Designing a minibinder against the flagellar protein FlaF

The starting design is a helical minibinder of 78 residues that lays its first two helices against a helical face of its target, the flagellar protein FlaF from Rhodospirillales. All structures and effects described here come from computer prediction, and none from experiment.

Target sequence: MSDTTTLSAIEEQAFQLSRAAIMLDQAKADRSKLEEALELNMAVWVALRTLITSDGCSASSQVVENLIRLANFVAEKTIAGAAAATDASIDALINVNLQISEGLLEGNKV

Starting binder sequence: MDVLDLLELLDELSKDIDKSPNPELRERAKKIVAEALKRIVNSPEYKEFEERYKGKERGRKARSLLRELKRKYGVKED

Co-folded model of the target and the binder:
């Protein structure tokens, strides 16, 4: 029914995803901040990937696969770098972060 | 990490939300904070933390942060 592993760790990841989304949005308006925001966001996704593959996590294989696919998307955009980023690619990162953040916090409602 | 660490991260997020000029992002992030606060205050982890640190510095700091955040986001505990 619900994931009973490390709930505080999951809330932490949700907070970090949202914080990174805010930093990315600020970097849309101030591109001098974008490289730092991309690197911050990548670090958050690395930590999230580590959490969902840890021994204490009981997320379904479908959830894990989706998160790995999204982490690969984030890595691709980060490796491409700030110079390759468009408003649309930054918005995509923001939206992915917020969707996952919301899902992490609300995944146990049912 | 424990409840105090989680509340400190939430406080940092709250400050970053206030700095955002994007009203749609601010509203979405505020909902995330409010939901997270509800989960924390209703969690067995919070009750355990409160008992463990009753009368201690970590307990006082956590209560202070929680009060401030609940006030800011209009969240009540059970």
């Amino acid at each position: 029914m619900s994931d009973t592993t490390t709930l505080s760790a999951i809330e932490e990841q949700a907070f970090q995803l949202s914080r990174a989304a805010i930093m990315l949005d600020q970097a849309k308006a101030d591109r001098s901040k974008l490289e730092e925001a991309l690197e911050l966001n990548m670090a958050v996704w690395v930590a999230l990937r580590t959490l969902i593959t840890s021994d204490g996590c009981s997320a379904s294989s479908q959830v894990v696969e989706n998160l790995i696919r999204l982490a690969n998307f984030v890595a691709e955009k980060t490796i491409a770098g700030a110079a390759a980023a468009t408003d649309a690619s930054i918005d995509a990162l923001i939206n992915v972060n917020l969707q996952i953040s919301e899902g992490l916090l609300e995944g146990n409602k049912v | 990490m424990d409840v105090l660490d989680l509340l400190e991260l939430l406080d940092e997020l709250s400050k970053d939300i206030d700095k955002s000029p994007n009203p749609e992002l601010r509203e979405r992030a505020k909902k995330i904070v409010a939901e997270a606060l509800k989960r924390i205050v209703n969690s067995p982890e919070y009750k355990e933390f409160e008992e463990r640190y009753k009368g201690k510095e970590r307990g006082r700091k956590a209560r202070s942060l929680l009060r401030e955040l609940k006030r800011k986001y209009g969240v009540k505990e059970d």

On the binder's first helix, Leu6, Leu10 and Leu13 gather around target Phe15, while binder Glu12 and Asp16 form salt bridges with target Arg19. On the second helix, binder Leu25 rests on target Ile22, Asp25 and Leu98, and binder Ile32 and Ala36 meet target Leu105. Two binder arginines flank this patch: Arg28 pairs with target Glu102, and Arg39 with target Glu11.

Mutations are always in the binder. Each mutant is made from the running best and compared with it, beginning with the starting design.

1. Leu6Trp+Asp16Leu has a negative predicted effect. Binder Leu6 lies against target Ser8, Glu11, Glu12 and Phe15, while binder Asp16 pairs with target Arg19 and touches target Ile22 and Met23. The mutant cannot be placed reliably on the target, so its new contacts are unknown. A bulky tryptophan may crowd the start of the first helix, but the two mutations cannot be judged separately here.

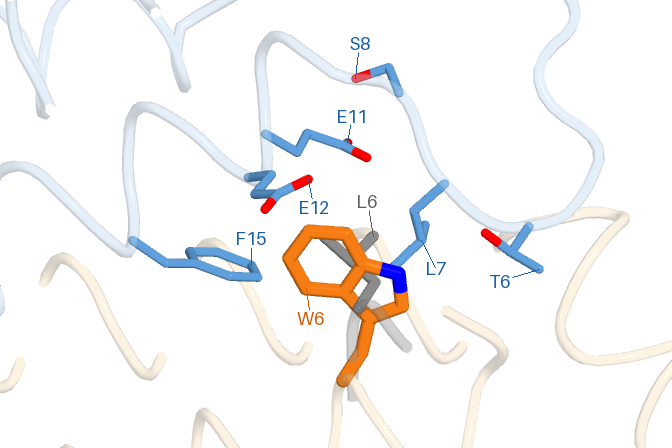
Leu6Trp near target Ser8, Glu11, Glu12 and Phe15, with the old side chain gray, the new one orange and target residues blue. These views use one predicted model apiece and draw its polar contacts as dashes; a bond that most other predictions lack is treated as absent in the text.

2. For Leu6Met+Glu68Arg, the predicted effect is negative. Methionine replaces the branched leucine beside target Phe15 with a longer, more flexible chain. Binder Glu68, on the fourth helix, has no lasting contact with the target, so reversing its charge would presumably act through the fold or the overall charge. No dependable binding arrangement emerges to show which change matters.

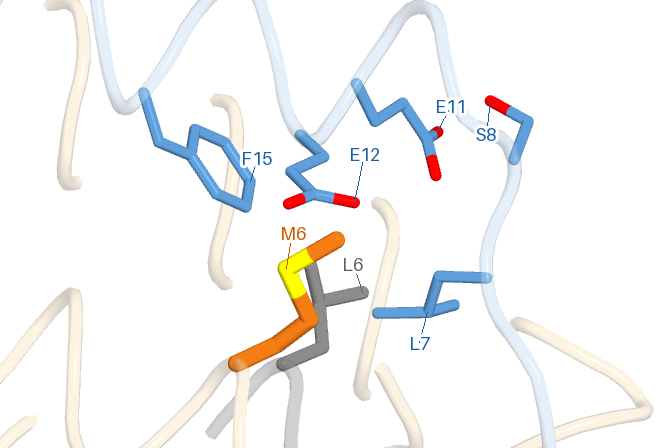
Leu6Met beside target Ser8, Glu11, Glu12 and Phe15.

3. Leu6Met+Ala29Pro also comes out negative in the prediction, and its position on the target is uncertain. Binder Ala29 only grazes target Ile22, but it lies within the second helix. Proline lacks the backbone hydrogen that helical hydrogen bonding needs and could distort this helix. Since both methionine mutants carry a second mutation, the cost of Leu6Met alone remains unknown.

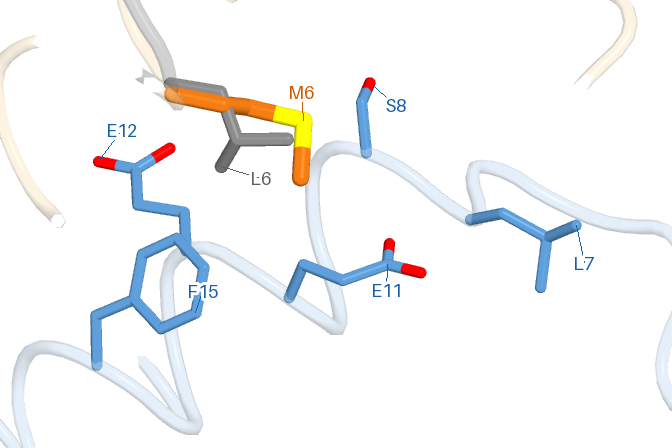
Leu6Met, overlaid on the earlier design's pose, with target Ser8, Glu11, Glu12 and Phe15.

4. The single mutation Glu45Ala gives a negative predicted effect. Binder Glu45 belongs to the third helix and makes only glancing contact with target Leu7, yet the alanine mutant has no well-defined placement. Alanine generally suits a helix, and so slight a contact does not explain the result.

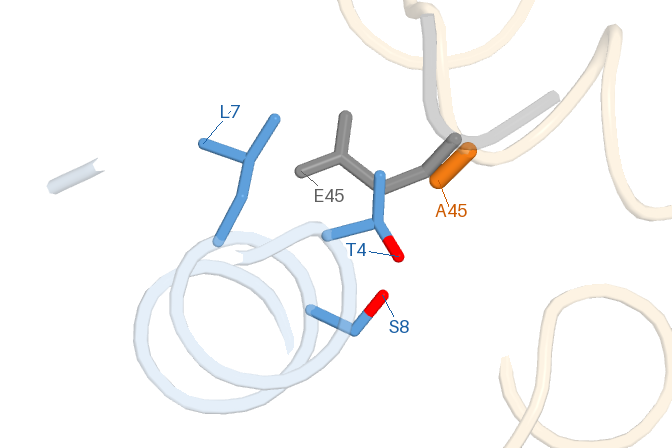
Glu45Ala with target Thr4, Leu7 and Ser8.

5. With Arg39Ser, the predicted effect is negative. Binder Arg39 does several jobs from the second helix: it forms a salt bridge with target Glu11, donates a hydrogen bond to the backbone of target Leu105, and lies against that same leucine. Serine is uncharged and probably too short to take over these roles, which may be why the mutant finds no convincing position.

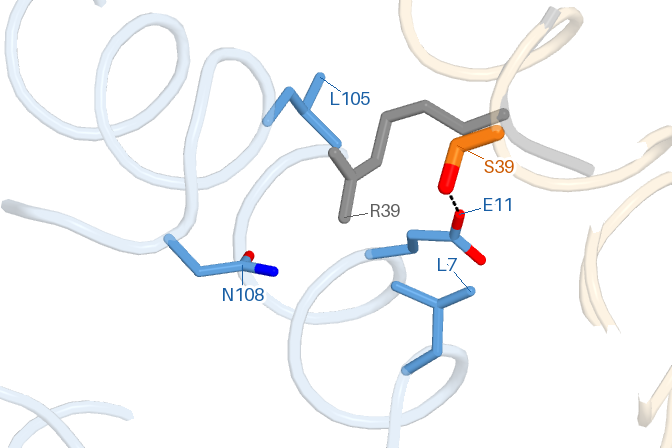
Arg39Ser alongside target Leu7, Glu11, Leu105 and Asn108.

6. Asp11Ile+Arg39Glu is predicted to have a negative effect, leaving the complex unresolved. Binder Asp11 makes no consistent target contact. At binder position 39, glutamate puts a negative charge where arginine pairs with target Glu11, and it cannot donate the hydrogen bond to the target backbone. Repulsion is plausible, though the new isoleucine may contribute too.

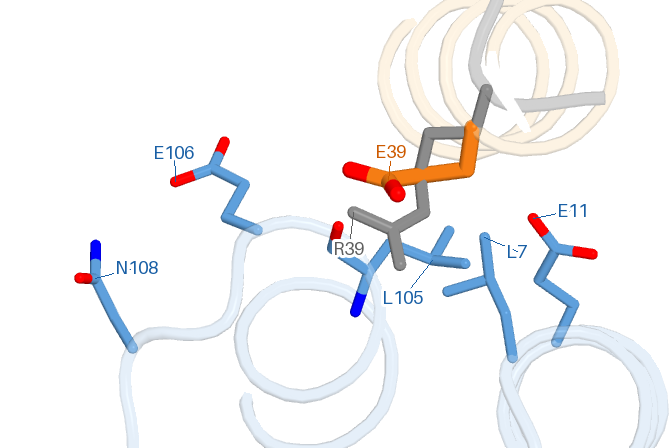
Arg39Glu near target Glu11, Leu105 and Glu106.

7. The predicted effect of Leu13Phe+Glu35His is negative. Binder Leu13 sits in the middle of the interface against target Phe15, Ser18 and Arg19, whereas binder Glu35 just brushes target Leu105. Phenylalanine keeps the hydrophobic character, but its rigid ring may fit poorly in a space occupied by leucine. With two mutations and no trustworthy model of the complex, this remains an inference.

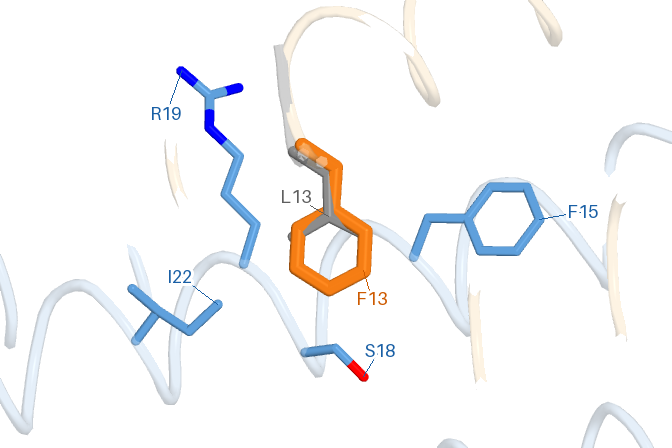
Leu13Phe among target Phe15, Ser18, Arg19 and Ile22.

8. Asp16Val+Ile32Leu yields a negative predicted effect. Valine replaces the aspartate next to target Arg19 with a side chain that branches close to the backbone, a shape that helices tend to disfavor. Leucine keeps the size of binder Ile32 but alters the shape presented to target Glu102 and Leu105. Either change could matter, and the mutant's placement is too uncertain to tell.

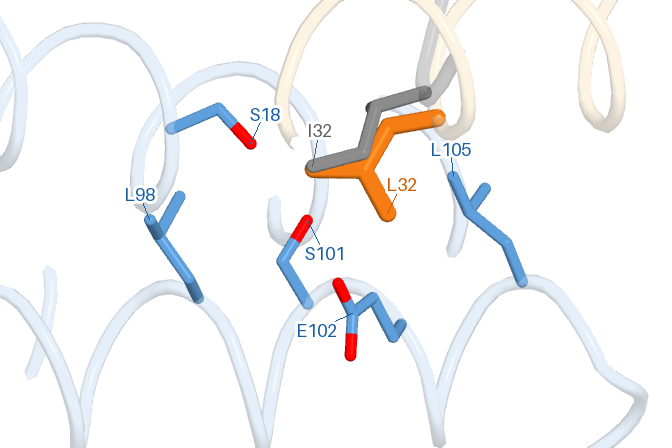
Ile32Leu with target Ser18, Leu98, Glu102 and Leu105.

9. For Ser20Arg, the prediction is a negative effect. Binder Ser20, in the loop after the first helix, lightly touches target Ile22 and Asp25. An arginine might be expected to pair with that aspartate, but no reliable complex is predicted. The old contacts offer no clear reason, and a nearby opposite charge evidently does not guarantee a gain.

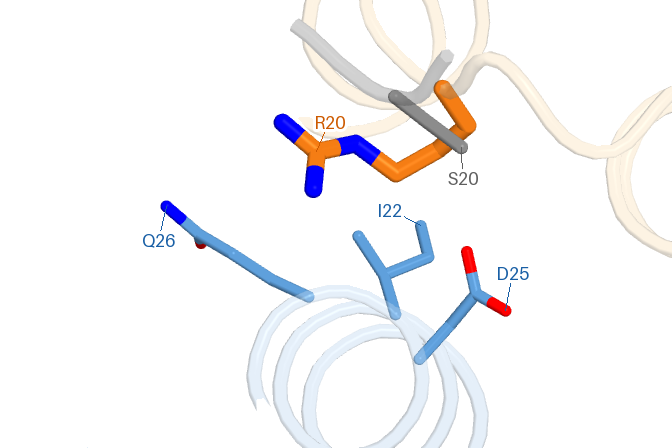
Ser20Arg beside target Ile22, Asp25 and Gln26.

10. Met1Asn is neutral in its predicted effect. At the tip of the binder chain, Met1 rests against target Glu12, and the asparagine forms a hydrogen bond with the same residue. A polar contact seems to substitute about evenly for a packing contact at this edge of the interface. The mutation is not carried forward.

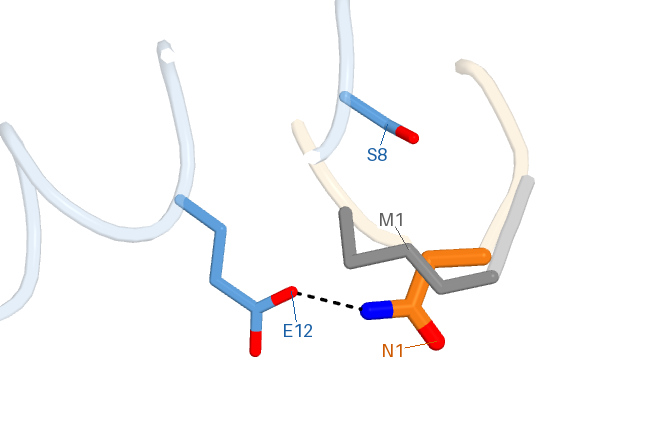
Met1Asn near target Ser8 and Glu12.

11. Arg28Tyr has a negative effect in the prediction. Binder Arg28 lays its long side chain against target Leu98 and Glu102, and its charged tip forms a salt bridge with that glutamate. Tyrosine offers a packing surface but lacks both the charge and the flexibility. Losing these probably accounts for the mutant's poorly defined position.

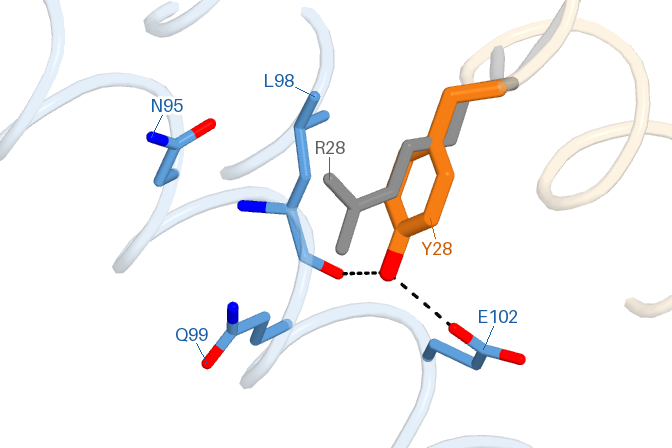
Arg28Tyr alongside target Asn95, Leu98, Gln99 and Glu102.

12. With Leu6Val+Leu10Glu, the predicted effect is negative and the binding geometry becomes unclear. Both binder leucines help to cover target Phe15. Valine shortens one, and glutamate replaces the other with a charge that is costly to bury beside an aromatic ring. Poorer hydrophobic cover is a reasonable explanation, although neither mutation is tested alone.

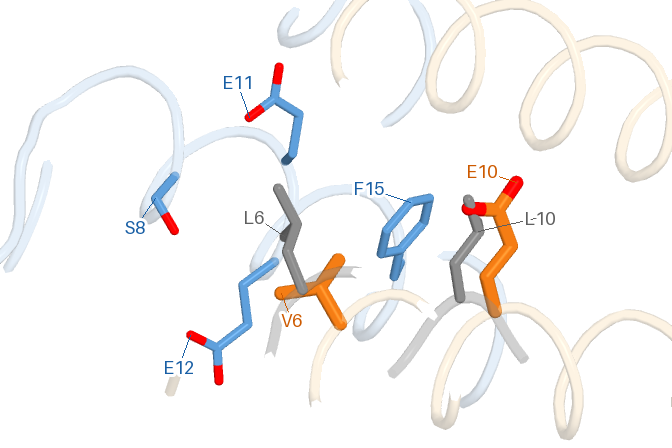
Leu6Val+Leu10Glu with target Ser8, Glu11, Glu12 and Phe15.

13. Leu9Glu+Arg39Phe produces a negative predicted effect. Binder Leu9 lies against target Glu12, so a glutamate there could bring like charges together. Phenylalanine at binder position 39 can supply neither the salt bridge to target Glu11 nor the hydrogen bond to target Leu105. Like the other mutants lacking this arginine, this one cannot be positioned with confidence.

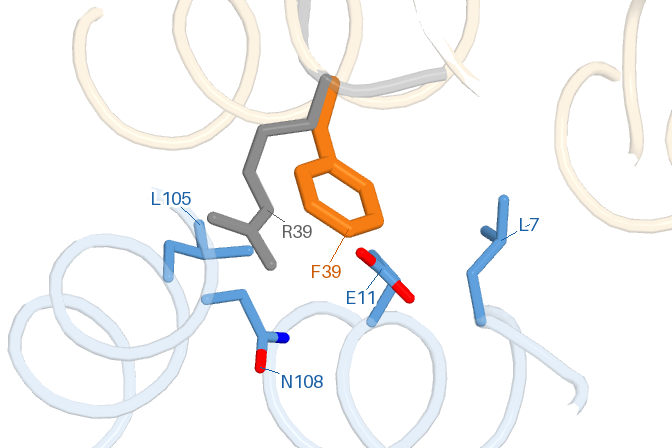
Arg39Phe near target Leu7, Glu11, Leu105 and Asn108.

14. The effect predicted for Leu10Met+Leu25Phe is negative. Binder Leu10 touches target Phe15, and binder Leu25 fits among target Ile22, Asp25 and Leu98. Both replacements are hydrophobic, yet the mutant has no clear seat on the target. Shape may matter as much as oiliness at one or both sites, with the larger ring a possible source of crowding.

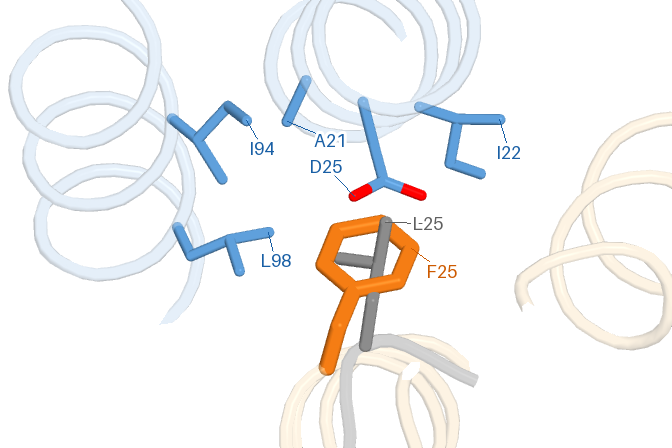
Leu25Phe among target Ile22, Asp25, Ile94 and Leu98.

15. Met1Leu+Asn22Phe is negative in its predicted effect, and its contacts cannot be established. Binder Asn22, in the loop between the first two helices, touches target Asp25 and forms a hydrogen bond with it, which a phenylalanine side chain cannot do. Binder Met1 has already tolerated one replacement, so suspicion falls on the bulky ring in the loop, though the pair does not prove this.

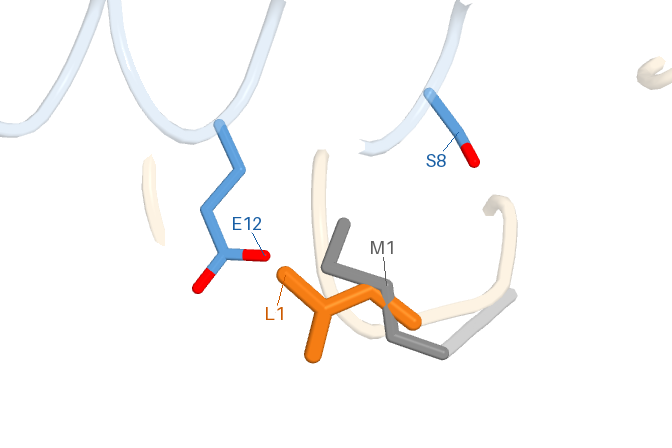
Met1Leu, overlaid on the earlier design's pose, with target Ser8 and Glu12.

16. For Ser20Glu+Ala36Gly, the predicted effect is positive and large. Binder Glu20 now presses against target Asp25 despite their like charges, and binder Gly36 only skims target Phe15 and Leu105, where alanine makes fuller contact. Elsewhere, packing appears between binder Leu9 and target Gln16, binder Ile32 and target Ser18, and binder Arg39 and target Glu11, while binder Asn22 loses its hydrogen bond to target Asp25. The local contacts do not explain such a gain. Removing a methyl group may let the helices settle more closely on the target, but neither mutation can take the credit alone. This mutant becomes the running best.

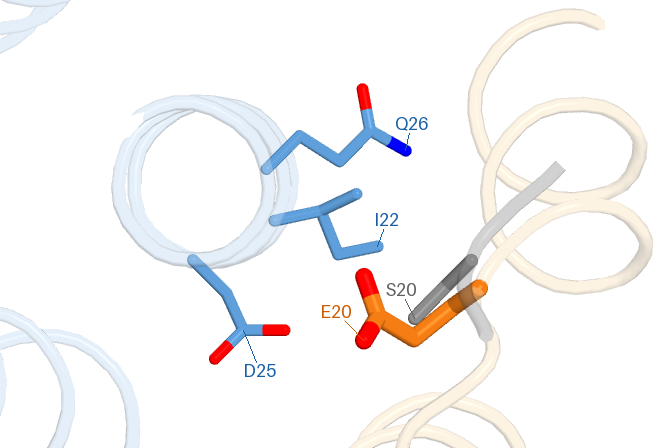
Ser20Glu beside target Ile22, Asp25 and Gln26.

17. Gly36Lys has a strongly negative predicted effect. Binder Gly36 faces target Phe15 and Leu105 at close range, and with lysine there the design loses its defined placement. A site that accommodates alanine or glycine between hydrophobic neighbors probably has little room for a long, charged side chain. The running best keeps its glycine.

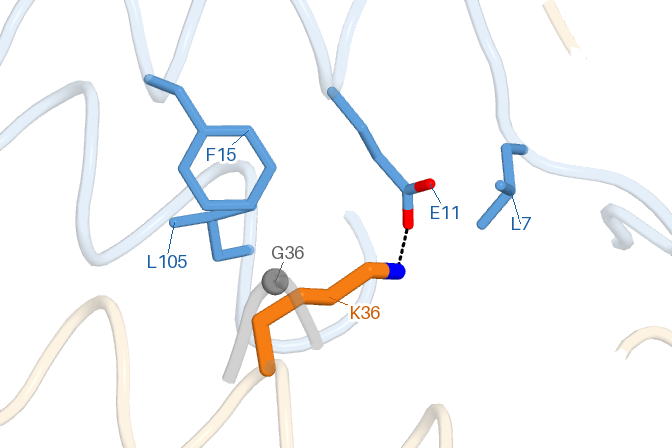
Gly36Lys with target Leu7, Glu11, Phe15 and Leu105.

18. With Asp16Leu, the predicted effect is positive. Binder position 16 gives up its salt bridge to target Arg19 and its contact with target Ile22. Instead, the leucine lies along that arginine, and a backbone hydrogen bond links it to target Gln26. Binder Glu12 gains packing against target Arg19, binder Ile17 meets target Ile22, and binder Glu20 forms a hydrogen bond with target Gln26. Leucine plausibly suits the arginine's hydrocarbon stem while binder Glu12 still satisfies its charge. The first mutant carries this same mutation, so its negative outcome likely reflects the tryptophan or the different background. Asp16Leu joins the running best.

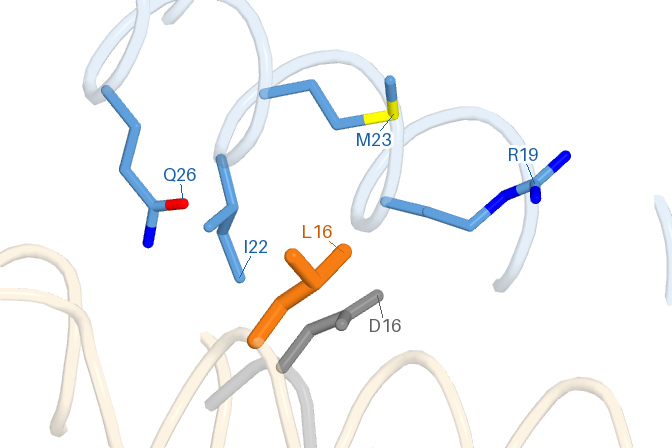
Asp16Leu near target Arg19, Ile22, Met23 and Gln26.

19. Leu6Ser+Glu45Ala comes out neutral in the prediction. Binder position 6 exchanges contacts with target Glu12 and Phe15 for one with target Leu7, and binder Ala45 settles against target Thr5 and Thr6, which the glutamate only grazes. Binder Val3 gains a hydrogen bond between its backbone and that of target Thr5. Farther along, binder Leu25 shifts from target Ile22 and Leu98 to target Ile94, and binder Glu20 replaces binder Ile17 against target Ile22. Gains and losses appear to balance, even though Glu45Ala alone is negative in the starting design. Neither mutation is kept.

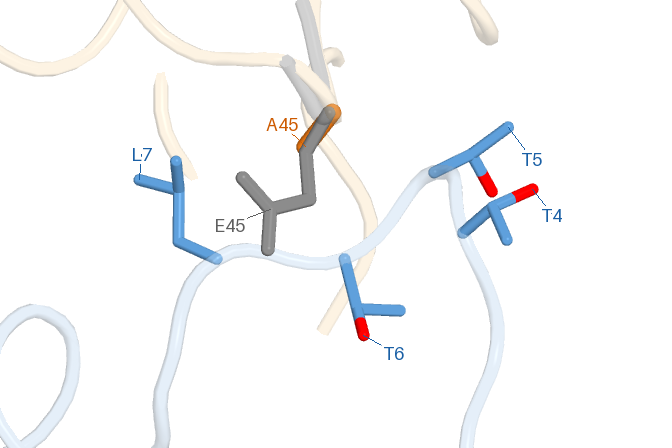
Glu45Ala alongside target Thr4, Thr5, Thr6 and Leu7.

The best design overall is mutant 18, which carries Asp16Leu+Ser20Glu+Ala36Gly. Relative to the start, the predicted effect is strongly positive, and the interface is modelled with confidence.

Final binder sequence: MDVLDLLELLDELSKLIDKEPNPELRERAKKIVAEGLKRIVNSPEYKEFEERYKGKERGRKARSLLRELKRKYGVKED

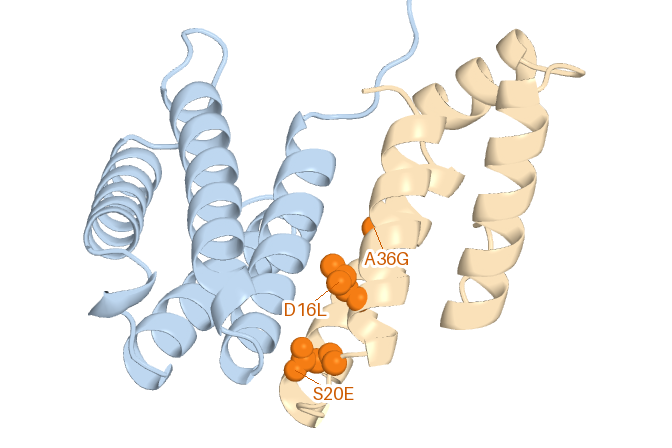
The whole final complex, with the target pale blue, the binder pale orange and the side chains that differ from the start as orange spheres.

Against FlaF, the predictions favor two helices with a closely fitted hydrophobic face. Binder Leu9, Leu10 and Ile40 cover target Phe15, binder Leu13 meets target Ser18 and Arg19, and binder Leu25 and Ile32 reach target Leu98 and Leu105, respectively. Binder Leu6 also covers the phenylalanine but appears replaceable in some settings, as does binder Met1. Around this face, the favored designs keep long, charged side chains that both pack and pair: binder Arg39 with target Glu11, binder Arg28 with target Glu102, and binder Glu12 with target Arg19. Single mutations support the two arginines, while the glutamate's role rests on modelled contacts alone.

The predictions also favor glutamate at binder position 20 together with glycine at 36 and, in that background, leucine at 16. They argue against the replacements tried for either interface arginine, against lysine at 36 and against arginine at 20. More tentatively, because the evidence comes from paired mutations, they disfavor aromatic rings at binder positions 6, 13, 22 and 25, acidic residues at 9 and 10, and proline within the second helix.